The target is an HTH araC/xylS-type domain-containing protein from unclassified Acidobacteriota, possibly a single domain of it.

Target sequence: MKITDFIDNHPGKVDCNLDNICKQLGLALSGRQARRVFRRAMRIGFKEYLKKSRLAFAAEQLKKTTTVPIKAIAADAGYERTAEFGRSFKSLFLLSPTEFRAVWRQNKRAA

Starting antibody Fv, with VH and VL each numbered sequentially: VH: EVQLVESGGGLVRPGRSLRLSCTVSGFPVSDIAISWVRQAPGKGLEWISFINSKAYDSTKEYAASVKGRFTISRDDSKNIAYLQMNSLKTEDTAVYYCTRVTDTSGRFGPPGVLDVWGQGTTVTVSS VL: DIQMTQSPSSLSASVGDRVTITCRTSQDISSNLAWYQQKPGKAPKLLIFDAFMRYTGVPSRFSGSGSGTVFTLTISSLQPEDFAAYYCQQGYGFPLTFGQGTRLEIK

Structure prediction before any mutation:
Amino acid sequence: MKITDFIDNHPGKVDCNLDNICKQLGLALSGRQARRVFRRAMRIGFKEYLKKSRLAFAAEQLKKTTTVPIKAIAADAGYERTAEFGRSFKSLFLLSPTEFRAVWRQNKRAA
Amino acid sequence: EVQLVESGGGLVRPGRSLRLSCTVSGFPVSDIAISWVRQAPGKGLEWISFINSKAYDSTKEYAASVKGRFTISRDDSKNIAYLQMNSLKTEDTAVYYCTRVTDTSGRFGPPGVLDVWGQGTTVTVSS
Amino acid sequence: DIQMTQSPSSLSASVGDRVTITCRTSQDISSNLAWYQQKPGKAPKLLIFDAFMRYTGVPSRFSGSGSGTVFTLTISSLQPEDFAAYYCQQGYGFPLTFGQGTRLEIK
């Protein structure tokens, strides 16, 4: 299935609307049909898959830099609100974005 | 703040049944993955059961030691997870912990970490 | 199943000492290892996840390292509240498995 290939190649630019993705890929599927096919193939809902992909992208950016503001990293990961980004990030990575960046730097120096 | 509180432990005879409850507060139970972990007196920790969040179709896993005898479930309206324990054996004697399981990989990998623990409830299976 | 072996099984140390606890796994688990502290009569508490990431509120004297099959927990300067049992746990696959534990006692 080729929706996952599209997401994996474009994590920071993926439209959350599967109808638009299907049109862009030339698939004869409605967004509802595409969600059903995605869930069957991937064993996870499309929304949760995209959320995890965006947060993973943000985590990689936090590892790379100490100077880019959290707001900018959130925006690059597709979040309009930094507070929503912070809560979602912590729910997945157990640390706030600020804590994650700080602990990553400490462990890199100590390793 | 997510909190987990176990209840339903007690003394039961071998071959009988008991249901443990894990009352969840601070987060919808359907949005988290839950495991049960037990600890026999003076022994280490043993993972025994898992139910994933609704986003992952609430898939379930069991340790071999309990598979076929124990059933994990949840009631989304009450915000409670359950462990139904049937055909209890003396080796099931332990403190039972309810835990939240979080996949911290940021990828679609295995469950990861037990980041929230309840205080435990004691089950004693004895003649 | 992934076997988890901790060493030592018990350890006596004094306040101020540096201690290291080792966890060995029967297969490569990448960085999917967590460390827990358990005091008598209490539930375990998460200390370290992803081999080296210190959980929020955990003192900086605790550090984790390793990847693959060998992992360590280090306490750089023991405090009185650190005398407890310690467990490693792999989160790589089901069944989730724990080390047998290390009991850290005051000398």

All structures and binding outcomes described here come from computational prediction, not experiment.

The first variant combines VH Y56G/F108W with VL F52V. In the starting design, VH Tyr56 lies against target Ile44 and hydrogen-bonds to Lys52, VH Phe108 packs against Ile44, Tyr49 and Lys52, and VL Phe52 meets Trp104 and Asn107. Predicted binding is reduced. The complex cannot be modelled reliably, and with three contacting aromatics changed together, no single edit can be blamed.

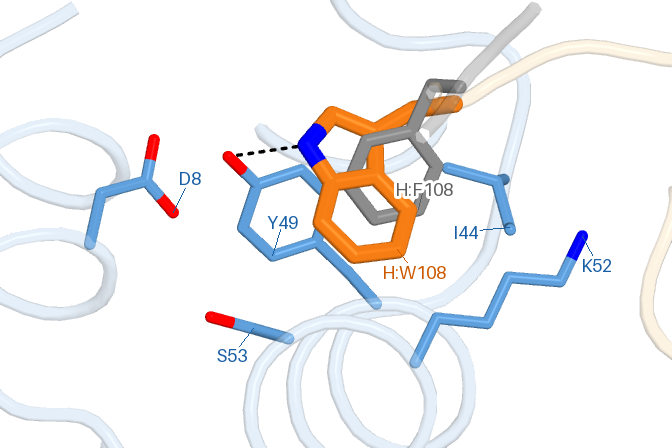
VH F108W beside target Ile44, Tyr49, Lys52 and Ser53, with the old side chain gray, the new one orange and target residues blue. In every panel, a dashed line is a polar contact in that particular model; the description keeps to bonds found in a majority of the models.

VL F49L changes a framework residue whose ring rests on target Phe93, Leu94 and Leu95. The edit is predicted to impair binding severely, and no dependable pose emerges. Leucine is also hydrophobic, but it probably lacks the reach and flat face needed to cover this patch.

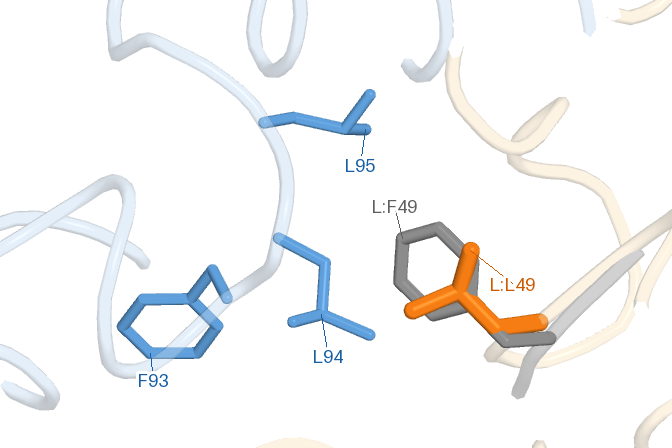
VL F49L with target Phe93, Leu94 and Leu95.

In CDR-L2, VL M53E replaces a methionine that contacts target Phe100 and Val103. Predicted affinity is much lower, and the binder's placement becomes uncertain. A likely reason is the cost of stripping water from a carboxylate to set it against nonpolar side chains that offer no compensating charge.

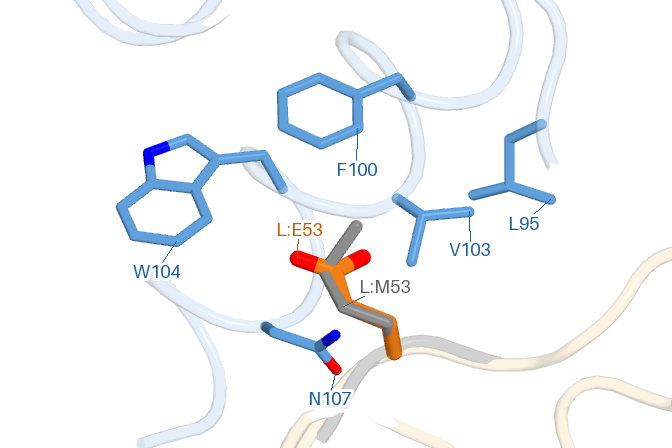
VL M53E, superimposed on the earlier design's pose, with target Leu95, Phe100, Val103, Trp104 and Asn107.

The next variant is VH D57S/G106D/F108Y. VH Asp57 forms a salt bridge with target Arg39, VH Gly106 grazes Lys52, Ala56, Leu92 and Phe93, and VH Phe108 sits against Ile44, Tyr49 and Lys52. This combination is inferior by the score and yields no trustworthy pose. Losing the ion pair could be responsible, as could adding a charge or a hydroxyl near nonpolar surface.

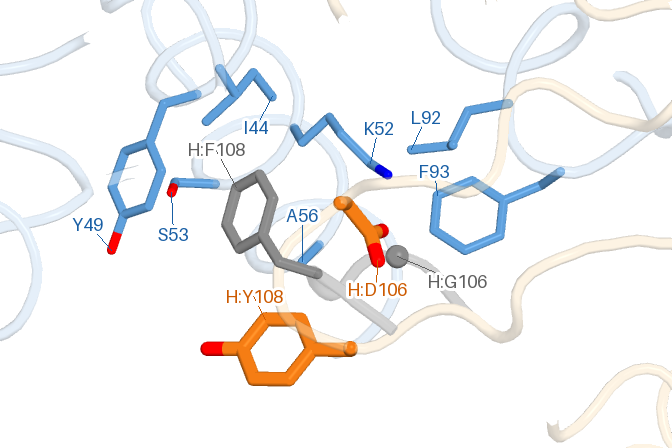
VH F108Y and G106D, superimposed on the earlier design's pose, with target Ile44, Tyr49, Lys52, Ala56, Leu92 and Phe93.

VH T102K alters a CDR-H3 threonine nestled against target Leu92 and Leu94. It is predicted to be highly damaging. No new contacts can be assigned with confidence, but a long, charged lysine is plausibly a poor substitute for a compact residue beside two leucines.

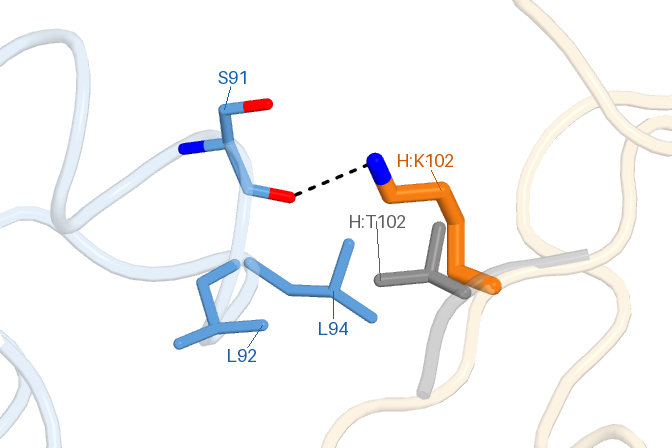
VH T102K with target Ser91, Leu92 and Leu94.

VL F52T is made alone, at the phenylalanine that packs against target Trp104 and Asn107 and hydrogen-bonds to Asn107 through its backbone. Predicted binding is improved, and this variant becomes the current lead. Threonine gives up the ring's packing, keeps the backbone bond and adds another hydrogen bond to Asn107. That polar pairing appears to suit the site better than aromatic bulk does.

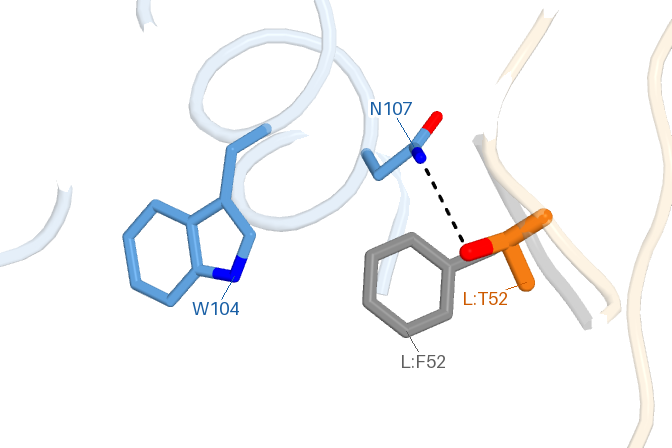
VL F52T with target Trp104 and Asn107.

On this background, VH F108Y is paired with VL Y55N. In the current lead, VH Phe108 contacts target Tyr49 and VL Tyr55 contacts Leu94. Predicted affinity is far lower. VH Tyr108 finds no stable contact, and VL Asn55 only brushes Leu94 and Leu95. CDR-H2 also loses contacts with target Arg39 and Gly45, suggesting that making these two positions more polar disturbs the wider fit.

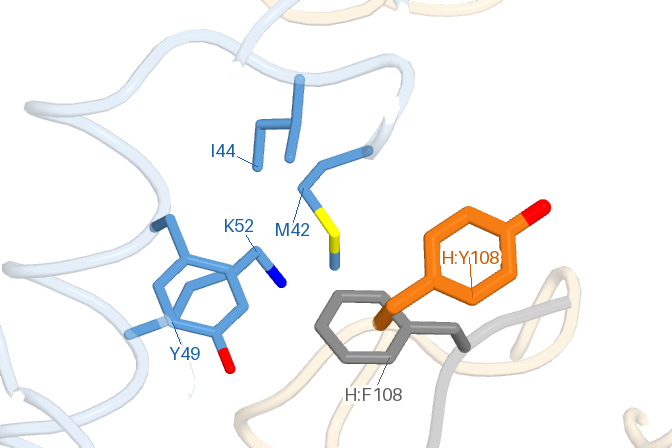
VH F108Y with target Met42, Ile44, Tyr49 and Lys52.

VL T52V/M53A changes both the threonine bonded to target Asn107 and the methionine lying on Phe100 and Val103. Predicted binding is sharply reduced, leaving the pose unresolved. Valine has threonine's shape without its hydroxyl, and alanine has little of methionine's reach, so either loss may matter.

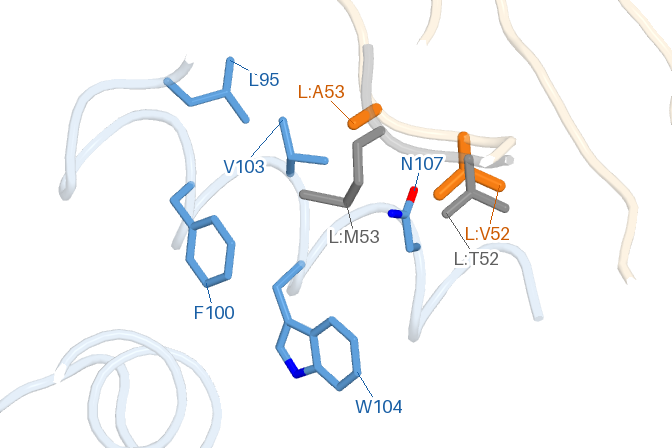
VL M53A and T52V with target Leu95, Phe100, Val103, Trp104 and Asn107.

Another variant joins VH D115H to VL N32D/Y55L. VH Asp115 and VL Tyr55 both pack against target Leu94, while VL Asn32 has no lasting contact. The set is predicted to be advantageous, and all three edits enter the current lead. VH His115 keeps the Leu94 contact, VL Leu55 lightly touches Leu94 and Leu95, and VL Asp32 remains free of the target. Elsewhere, VH Arg100 gains a hydrogen bond to target Ser91. Removing a carboxylate beside Leu94 may help, as may keeping VL position 55 nonpolar, but the contributions cannot be separated.

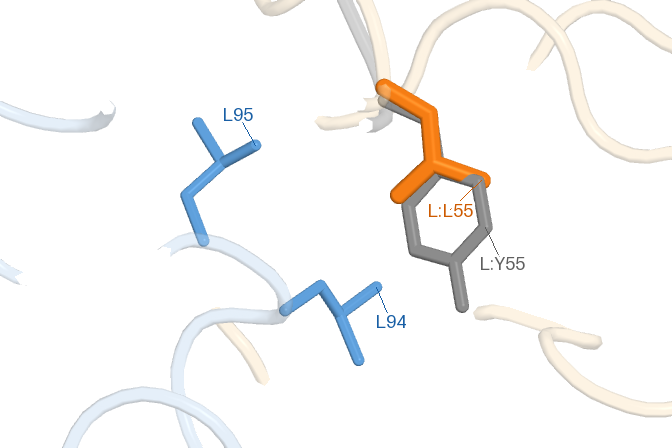
VL Y55L with target Leu94 and Leu95.

VH L114M and VL Y92K alter residues of CDR-H3 and CDR-L3 that make no consistent contact with the target. Together they are predicted to improve binding, and both are carried forward. Neither new side chain engages the target, so the contacts do not explain the gain.

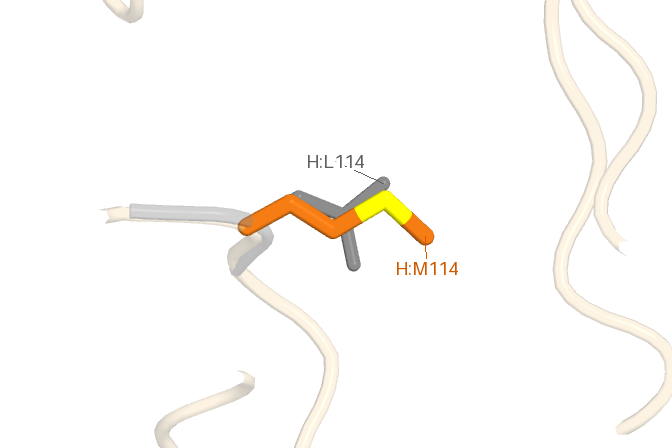
VH L114M, with no target residue close enough to be drawn.

In VH D103Y/S105I, the outgoing residues touch the current lead's target only lightly, VH Asp103 at Lys52 and Leu92 and VH Ser105 at Phe93. The variant is markedly inferior by the score. Yet VH Tyr103 now packs against Lys52 and VH Ile105 against Phe93, so added contact is not necessarily a benefit. Tyrosine cannot form the salt bridge to Lys52 seen in the starting design, and the larger side chains may strain the loop.

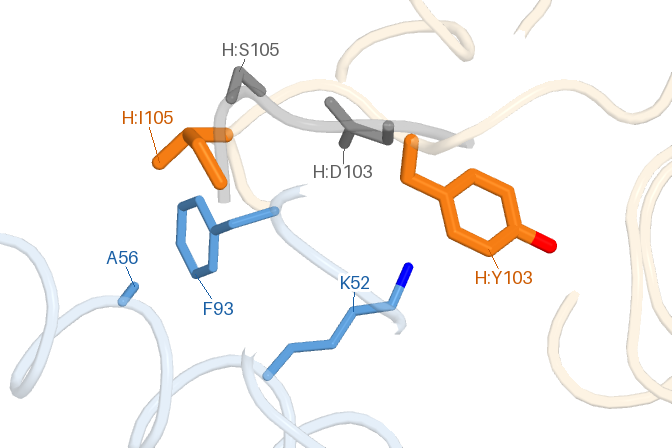
VH D103Y and S105I with target Lys52, Ala56 and Phe93.

VH I32L/P111S changes one residue in CDR-H1 and one in CDR-H3, neither in steady contact with the target. Predicted affinity is higher, and the pair joins the current lead. The replacements make no steady contact either. An effect on loop shape is possible, but the contacts give no explanation.

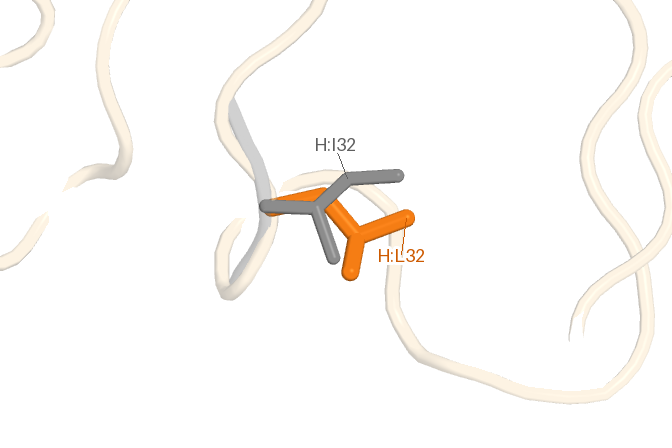
VH I32L, with no target residue close enough to be drawn.

VH R100P/P110R/H115E edits three CDR-H3 positions. VH Arg100 hydrogen-bonds to the backbone of target Ser91, VH Pro110 rests on Phe93, and VH His115 on Leu94. The trio is predicted to impair binding greatly. VH Pro100 and Arg110 both lose touch with the target, while VH Glu115 stays against Leu94. VH Tyr56, Thr102 and Thr104 gain contacts, but VH Phe108 leaves target Ser53 and Leu92, and VH Val113 leaves Leu94. Removing one proline and adding another probably reshapes the loop, and the acid beside Leu94 may add to the cost.

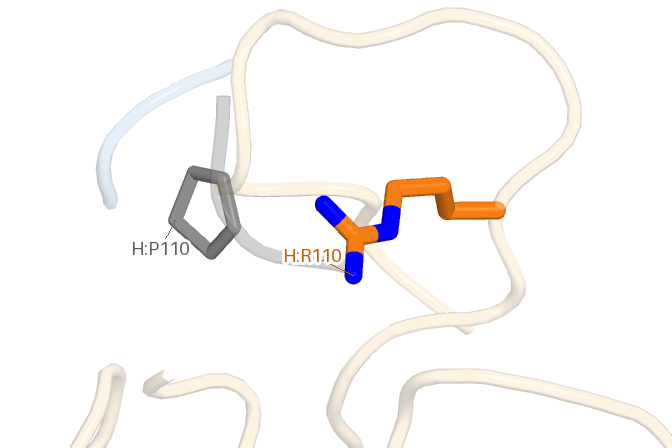
VH P110R, with the old binder superimposed on the new pose and no target residue close enough to be drawn.

VH Y56I is combined with VL F49P. VH Tyr56 packs against target Ile44, and VL Phe49 against Leu94 and Leu95. Predicted binding is strongly reduced. VH Ile56 preserves the Ile44 contact, but VL Pro49 only skims Leu94. VL Leu55 settles onto Leu95, and the salt bridge from VH Asp57 to target Arg39 disappears. Given the earlier F49L result, losing the phenylalanine ring is a likely cause, although Y56I may contribute.

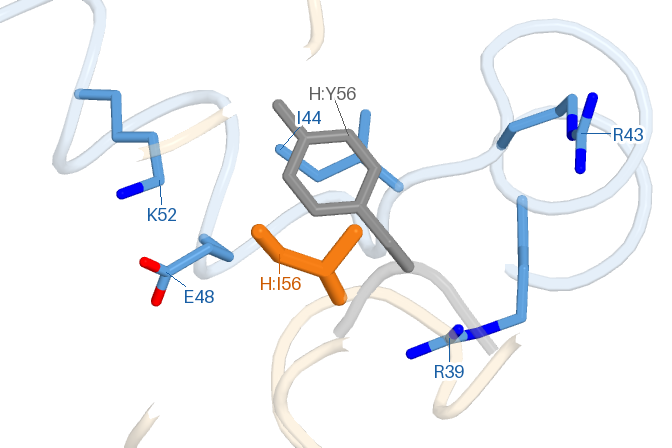
VH Y56I with target Arg39, Arg43, Ile44, Glu48 and Lys52.

The best design overall carries VH I32L/P111S/L114M/D115H and VL N32D/F52T/Y55L/Y92K. Its predicted binding is far better than that of the starting design, and its interface is modelled with confidence.

Final sequence: VH: EVQLVESGGGLVRPGRSLRLSCTVSGFPVSDLAISWVRQAPGKGLEWISFINSKAYDSTKEYAASVKGRFTISRDDSKNIAYLQMNSLKTEDTAVYYCTRVTDTSGRFGPSGVMHVWGQGTTVTVSS VL: DIQMTQSPSSLSASVGDRVTITCRTSQDISSDLAWYQQKPGKAPKLLIFDATMRLTGVPSRFSGSGSGTVFTLTISSLQPEDFAAYYCQQGKGFPLTFGQGTRLEIK

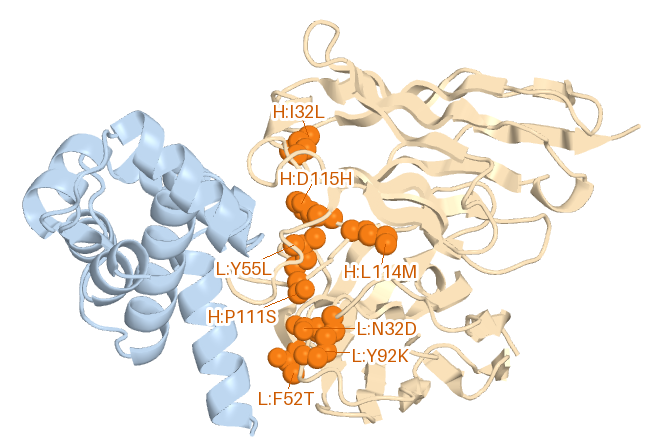
The whole final complex, with the target pale blue, the binder pale orange and side chains that differ from the start shown as orange spheres.

For this target, the predictions favor uncharged, mostly hydrophobic cover over the stretch from Leu92 to Leu95. VL Phe49, VL Leu55 and VH Thr102, Val113 and His115 gather around Leu94, with VH Pro110 on Phe93. Single edits argue for keeping an aromatic ring at VL 49, a compact neutral residue at VH 102 and a nonpolar side chain at VL 53, facing target Phe100 and Val103. Phenylalanine also seems preferred at VH 108, against target Tyr49, Lys52, Ser53 and Leu92, although it was changed only in combinations.

Around this core, the predictions favor matched polar partners, most clearly a small hydroxyl-bearing residue at VL 52 for target Asn107. The final model also pairs VH Asp57 with Arg39, VH Asp103 with Lys52, VH Arg100 with the Ser91 backbone and VL Thr56 with Glu99, while the CDR-H2 backbone bonds to Arg39 and Gly45. The changes to avoid are placing charges against the nonpolar patches, shrinking VL Phe49 and, less certainly, removing those polar partners or enlarging the contacting residues of CDR-H3.